The starting design was a 91-residue minibinder that lay against an effector-associated domain EAD1-containing protein from Pseudomonadota, mainly through its first and fourth helices. The structures and binding effects described here all came from computation, with nothing measured.

Target sequence: MPPQDPWAALESALIEVYPFGPRDQEIWSRAGGDLSRLEFHSTGQAAWHSALRKLKQGGGGRSITFAALLKTALEDFSNHPILAAIQAP

Starting binder sequence: EEEEEEESEEEFRRKLEFFREFSRRMRKEFREFAKMDPAELIKALREYAPELSKEQVARYIYYRLYGKGVASEEEMEKLKRRLEKALREED

In silico complex, binder last:
């Protein structure tokens, strides 16, 4: 039985469409986050892992949530199959 | 330690600006980018972002165009096939 972890799925998809991390296309700020709360990482993969860990702990900015980040990413990439699958049953 | 972080961050900001401008051009000039050899496009982008694999760059091209509704589904399917073929070919 494969584990279903929406956080892991979101991380994977975000790395794919925002390969430079939470600063790419200003996605983090547009989703309600605060970039000053994030550590700098030279790869998008490391930056996303770090940022999502903070978000899971309730950090990263006052307004950002899993749902807000997912919604914002879907506004940019409405036909992305993984992002849509996380949101839809 | 601190100097290295600042230099890396400045280089990273420059890279972000390049890819932001590139994405804008790609959407504006879809037909011109669609005529380009996908293997050469992937190669050129990887020179600017060597940390990205060929597969990551191919997905970047695909999803930036597809997700923004710039091209028809048929055009995007064609692009997907061309990118996949380019990934299997040598440089």
């Amino acid at each position: 039985m494969p584990p279903q972890d929406p956080w892991a799925a979101l991380e994977s998809a975000l790395i794919e469409v925002y390969p430079f991390g939470p600063r790419d296309q200003e996605i983090w700020s547009r989703a309600g986050g605060d970039l000053s709360r994030l550590e700098f990482h030279s790869t998008g993969q490391a930056a996303w892992h770090s940022a999502l860990r903070k978000l899971k702990q309730g950090g990263g900015g006052r307004s950002i949530t899993f749902a807000a980040l997912l919604k914002t990413a879907l506004e940019d990439f409405s036909n992305h199959p993984i992002l849509a699958a996380i949101q839809a049953p | 330690e601190e100097e290295e972080e600042e230099e890396s961050e400045e280089e990273f900001r420059r890279k972000l600006e390049f890819f932001r401008e590139f994405s804008r051009r790609m959407r504006k000039e879809f037909r011109e980018f669609a005529k380009m050899d996908p293997a050469e496009l992937i190669k050129a982008l990887r020179e600017y972002a060597p940390e990205l694999s060929k597969e990551q760059v191919a997905r970047y091209i695909y999803y930036r165009l597809y997700g923004k509704g710039v091209a028809s589904e048929e055009e995007m399917e064609k692009l997907k096939r061309r990118l996949e073929k380019a990934l299997r070919e040598e440089d």

Binder Phe12, Lys15, Leu16 and Phe19 in the first helix, with loop residues Ala49 and Leu52, surrounded the target's Phe20. Binder Glu9 paired with target Arg23, although binder Arg13 put a like charge nearby. In the fourth helix, Arg59 and Arg64 formed salt bridges with target Glu16 and Asp24, while Tyr60 rested on target Pro19 and Tyr63 on target Val17, Phe77 and His80.

The first variant had arginine in place of Leu16 and glutamine in place of Arg64, and predicted binding was improved. Arg16 kept the leucine's contacts with target Phe20 and Arg23 and also reached Asp24, plausibly because arginine combines a hydrocarbon stem with a charged tip. Gln64 gave up the Asp24 salt bridge and the Gln25 contact but still hydrogen-bonded to the target's Val17 backbone. Both mutations entered the parent sequence, the base for further changes.

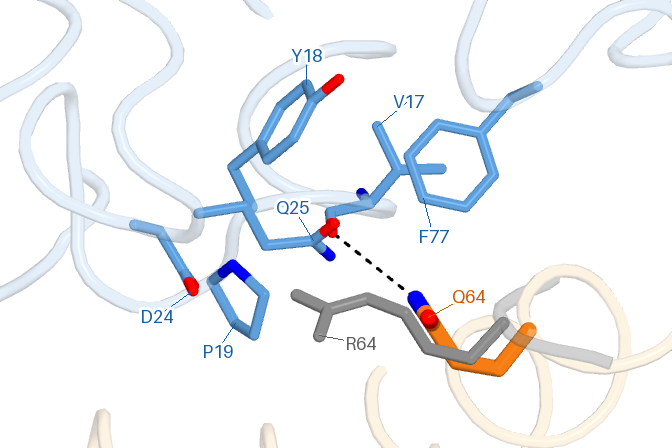
Glutamine (new side chain, orange) in place of Arg64 (old, gray), with target residues including Val17, Asp24 and Phe77 in blue. The close-ups each come from a single predicted structure, whose polar contacts are dashed; the discussion ignores those that don't recur across predictions.

Alanine in place of Phe12, glutamine in place of Gly67 and histidine in place of Lys68 made a far poorer predicted binder. It could not be placed reliably on the target, and the parent sequence stayed. Phe12 had touched target Phe20, Phe40, Ser42 and Thr43, a surface alanine could hardly cover, though the two loop mutations may also have mattered.

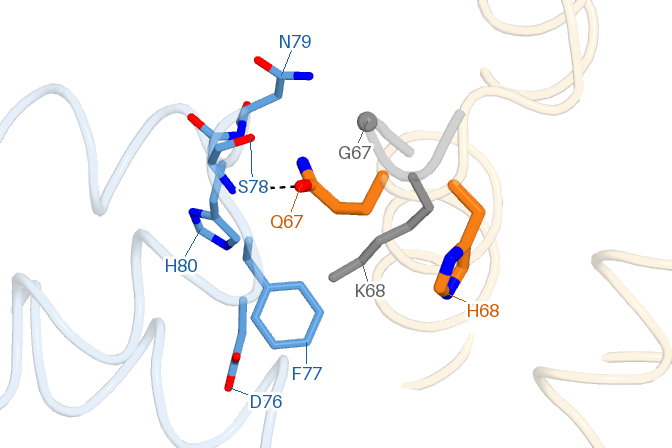
Glutamine in place of Gly67 and histidine in place of Lys68, near target Asp76, Phe77 and Asn79.

With tyrosine in place of Phe12, glutamate in place of Arg13 and tryptophan in place of Tyr60, predicted binding was improved. Tyr12 kept a ring against target Phe20 and Phe40 and added hydrogen bonds to the backbone of Phe20 and Gly21. The charge reversal at binder position 13 created a salt bridge with target Arg23, which binder Glu9 also engaged again. Trp60 stayed on target Pro19, while binder Gln64 lost its contacts. All three mutations were carried forward, their separate contributions unknown.

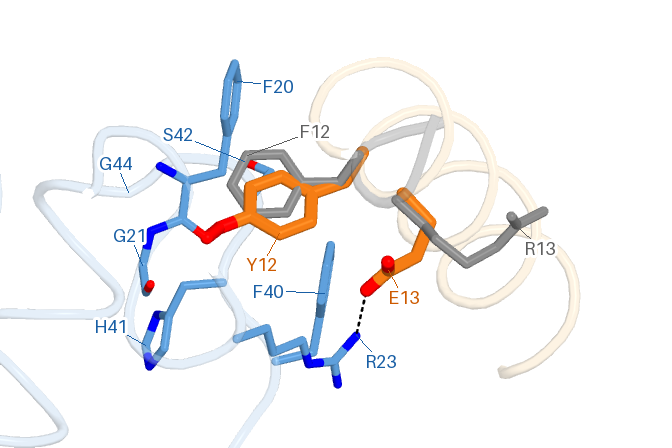
Tyrosine in place of Phe12 and glutamate in place of Arg13, with target Phe20, Gly21, Arg23 and Phe40.

Histidine in place of Tyr12, together with threonine in place of Glu51, was expected to reduce affinity. The smaller ring still met target Phe20 and Phe40 but lost the Gly21 hydrogen bond and the Ser42 contact. Thr51 gained a contact with target Thr43, apparently too little to compensate, and neither mutation was kept.

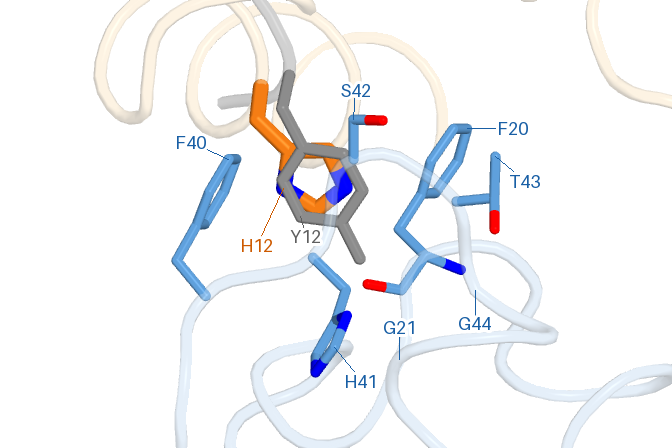
Histidine in place of Tyr12, among target Phe20, Gly21, Phe40 and Ser42.

Next came arginine in place of Glu5 and leucine in place of Glu13, which greatly reduced predicted binding. Neither new residue touched the target steadily, and target Arg23 lost its salt bridges to both binder positions 9 and 13. Removing two acids from a helix facing an arginine probably made the charges less complementary. The parent sequence was retained.

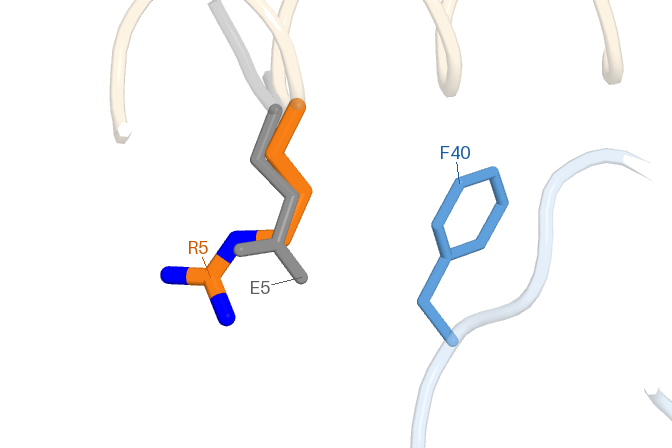
Arginine in place of Glu5, near target Phe40.

Proline in place of Lys15 and lysine in place of Arg59 gave a much poorer predicted binder, which was dropped. The contacts offered little explanation, since Pro15 still touched target Phe20 and Lys59 still paired with target Glu16. Proline lacks the backbone amide hydrogen that a helix needs, so it may have strained the binder's first helix.

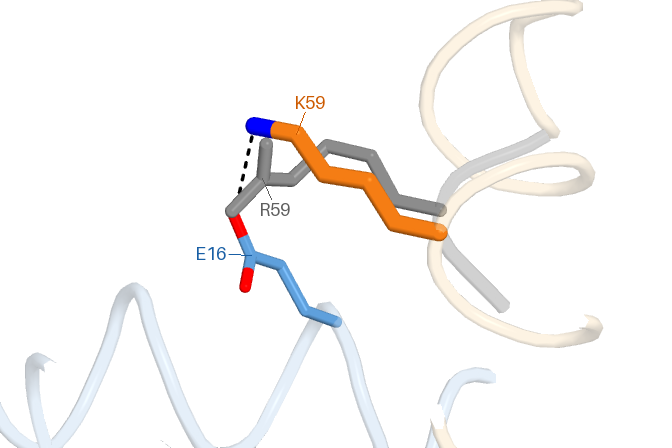
Lysine in place of Arg59, beside target Glu16.

Another variant carried isoleucine in place of Arg20, arginine in place of Ala49 and glutamate in place of Lys68. Predicted binding was sharply reduced, with no dependable binding arrangement, and it was set aside. Each mutation had a possible cost: Ile20 could not replace a salt bridge to target Glu26, Arg49 might crowd target Phe20, and Glu68 put an acid where lysine had bonded to the backbone of target Asp76.

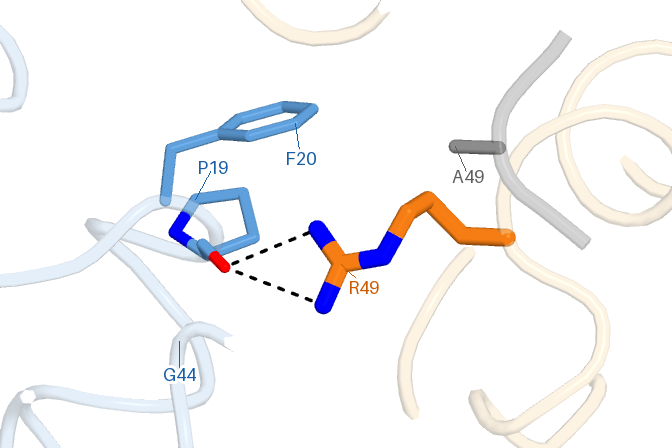
Arginine in place of Ala49, near target Pro19, Phe20 and Gly44.

Arginine in place of Ser23, lysine in place of Arg59 and glutamine in place of Tyr66 were together expected to enhance affinity. The binder's new Arg23 reached target Gln25, where serine had made no lasting contact. Lys59 and Gln66 preserved the contacts with target Glu16 and Asn79, and binder Gln64 regained its hold on target Val17 and Phe77, though binder Arg16 loosened its own. This became the parent sequence. Lys59 was evidently tolerated, which strengthened the case against proline at position 15.

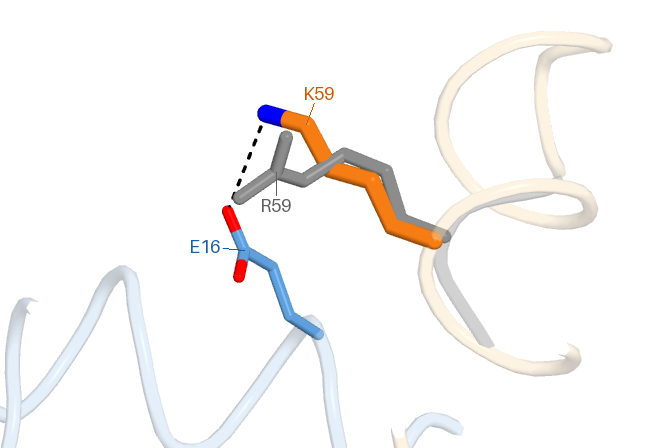
Lysine in place of Arg59, shown with target Glu16.

When aspartate stood in place of Glu13 and phenylalanine in place of the binder's Arg23, predicted binding was strongly reduced. The shorter acid still paired with target Arg23, but binder Phe23 lost the contact with target Gln25, and binder Gln64 lost its backbone hydrogen bond. A rigid ring may suit that polar edge less well than a long, flexible arginine. Neither mutation was adopted.

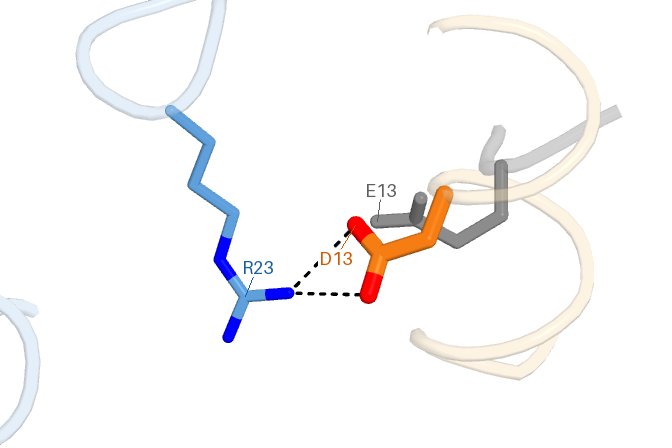
Aspartate in place of Glu13, beside target Arg23.

Glutamine in place of Glu9, methionine in place of Gln64 and asparagine in place of Gln66 produced a poorer predicted binder. Neutral Gln9 stayed on target Phe40 but lost the salt bridge to target Arg23. Met64 lay against target Val17 and Phe77 without the hydrogen bond, and the shorter Asn66 only grazed target Asn79. These small polar losses may have added up, and the parent sequence stood.

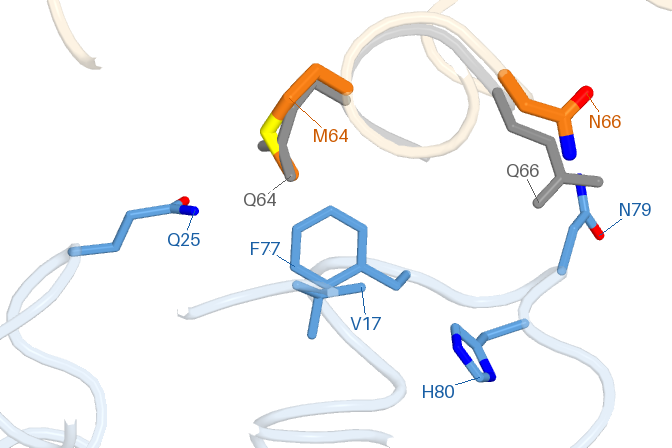
Methionine in place of Gln64 and asparagine in place of Gln66, with target Val17, Phe77 and Asn79.

With valine in place of Glu5 and arginine in place of Lys43, predicted binding was essentially unchanged. Position 5 only brushed target Phe40 either way, and position 43, in the third helix, stayed clear of the target. Binder Glu13 lost its salt bridge, suggesting that this pairing was not decisive alone. The mutations were not kept.

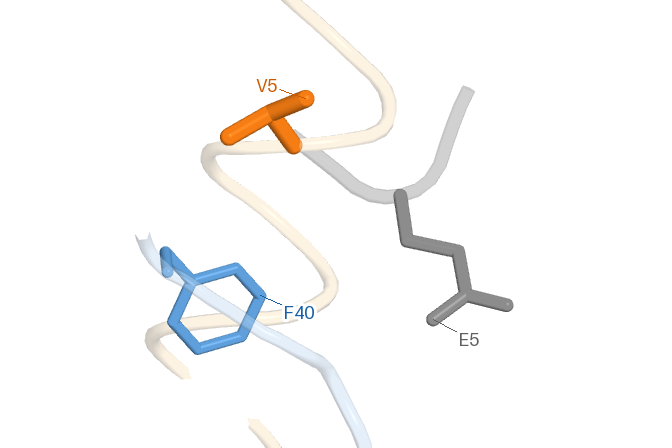
Valine in place of Glu5 near target Phe40, with the old binder superimposed on the new pose.

Glutamate in place of Lys15 and threonine in place of Tyr63 were expected to reduce affinity severely. No trustworthy pose emerged, and the variant was discarded. Tyr63 had spanned target Val17, His80 and Pro81, which a short, branched threonine probably could not do, but the charge reversal beside target Phe20 may have shared the responsibility.

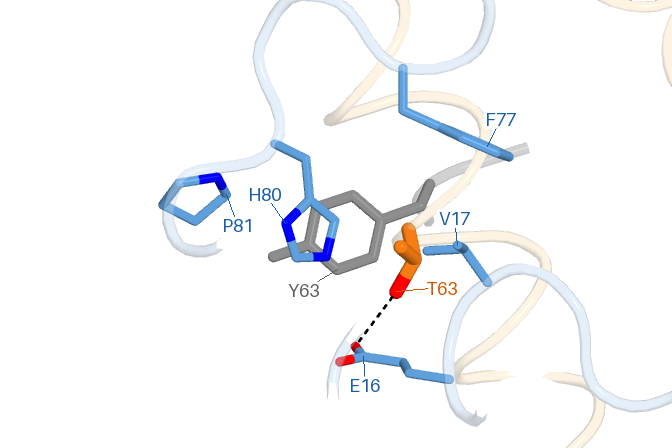
Threonine in place of Tyr63, with target Val17, Phe77, His80 and Pro81.

Lysine in place of Ser8 and glutamate in place of Gln66 left predicted binding about the same. The longer Lys8 settled against target Phe40, while Glu66 drew back from target Asn79. These peripheral changes may have cancelled or simply mattered little, and the parent sequence remained.

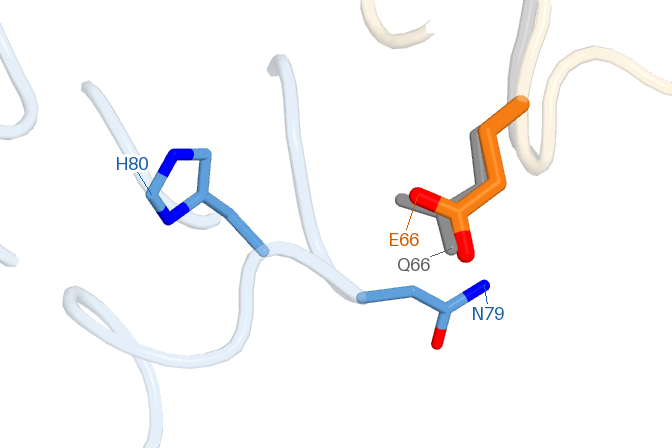
Glutamate in place of Gln66, near target Asn79 and His80.

A variant with tyrosine in place of the binder's Arg23, histidine in place of Gln64 and tyrosine in place of Gln66 was a far poorer predicted binder. Tyr23, like phenylalanine before it, lost touch with target Gln25. His64 traded the hydrogen bond to target Val17 for one to Gln25, and Tyr66 scarcely reached target Asn79. The repeated result cast suspicion on rings at binder position 23, without isolating them. Nothing was carried forward.

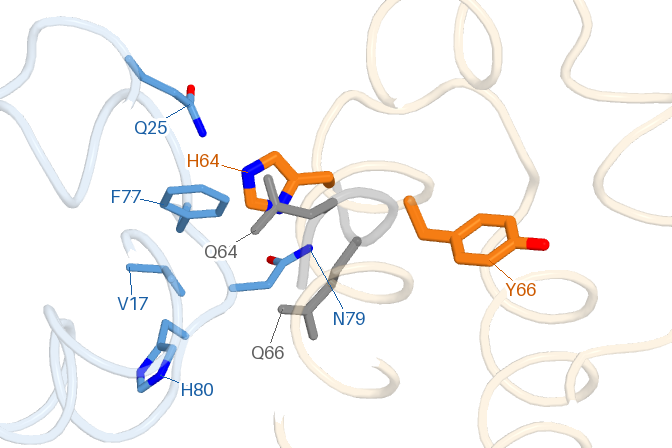
Histidine in place of Gln64 and tyrosine in place of Gln66, with target Val17, Gln25, Phe77 and Asn79.

Serine in place of Lys15 and valine in place of Ala49 improved predicted binding. Both positions still touched target Phe20, and a smaller residue on one side with a slightly larger hydrophobic one on the other may have fitted the ring more snugly. Binder Phe19 gained target Pro19, binder Glu51 met target Thr43, and binder Leu52 shifted from Pro19 to target Gln45. Both mutations joined the parent sequence.

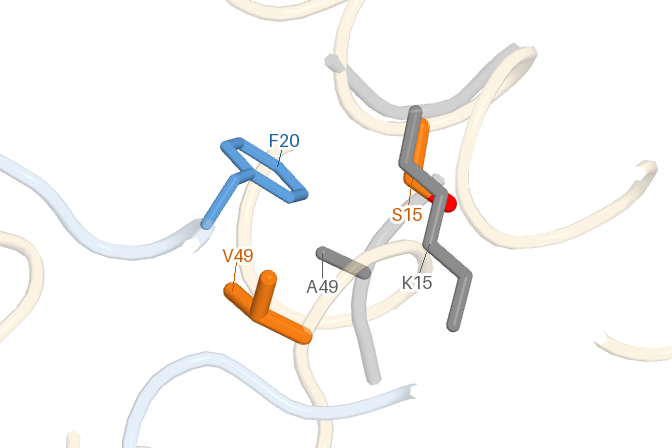
Serine in place of Lys15 and valine in place of Ala49, around target Phe20.

Serine in place of Ala39 and leucine in place of Ala71 were expected to reduce affinity substantially. Neither position contacted the target steadily, before or after, yet binder Leu52 and Lys59 lost packing against target Gln45 and Glu16. The effect was presumably indirect, perhaps through the binder's own fold, and the variant was not retained.

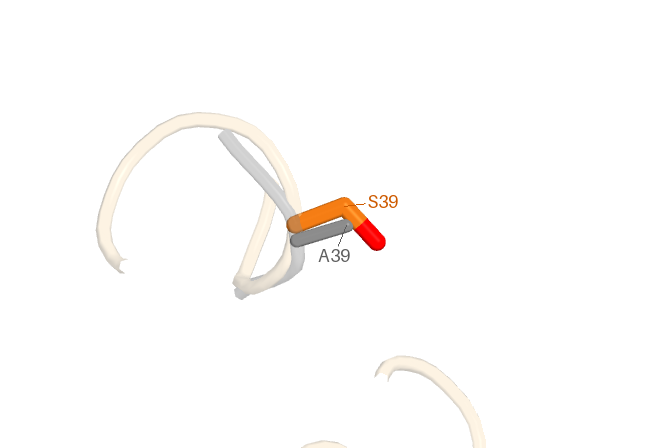
Serine in place of Ala39, with no target residue close enough to be drawn.

Alanine in place of Met36 and glutamine in place of Glu51 left predicted binding practically unchanged. Position 36 lay outside the interface, and Gln51 touched target Thr43 as glutamate had, so that contact seemed not to need a charge. Binder Leu52 slipped off target Gln45, and the parent sequence stayed.

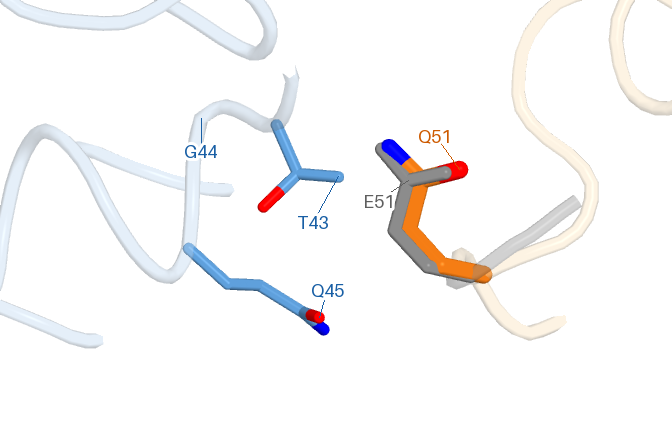
Glutamine in place of Glu51, with target Thr43, Gly44 and Gln45.

The best design overall was therefore the variant that introduced Ser15 and Val49. It was a far better predicted binder than the start, with a confidently modelled interface.

Final binder sequence: EEEEEEESEEEYERSREFFREFRRRMRKEFREFAKMDPAELIKALREYVPELSKEQVAKWIYYQLQGKGVASEEEMEKLKRRLEKALREED

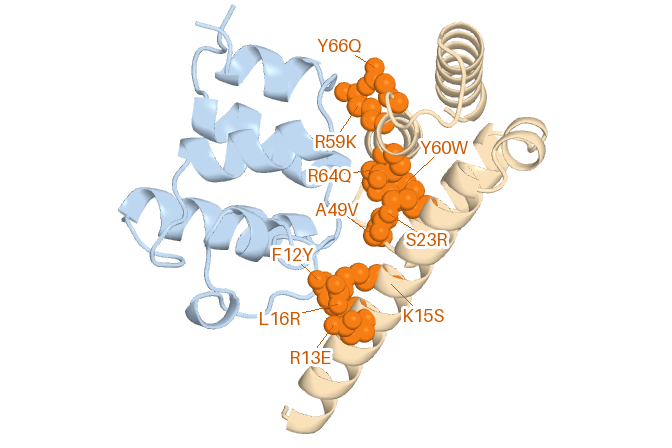
The whole final complex, with the target pale blue, the binder pale orange and side chains that differ from the start as orange spheres.

Taken together, the predictions favored enclosing target Phe20, using a large hydrogen-bonding ring at binder position 12, compact Ser15 and Val49, the stem of Arg16, and Phe19. They favored acidic residues at binder positions 9 and 13, near target Arg23, and a long polar side chain at binder position 23, toward target Gln25. Along the fourth helix and the following loop, the preferred pattern was a positive charge at 59 for target Glu16, aromatics at 60 and 63 over target Pro19, Val17 and His80, glutamine at 64 against target Phe77, and lysine at 68 for the target's Asp76 backbone.

Because mutations always came in groups, the warnings remained inferences. The predictions argued against shrinking the binder's rings at 12 or 63, placing proline in the first helix, stripping that helix of its acids, putting rings at 23 or arginine at 49, and assuming that positions away from the interface were free to change.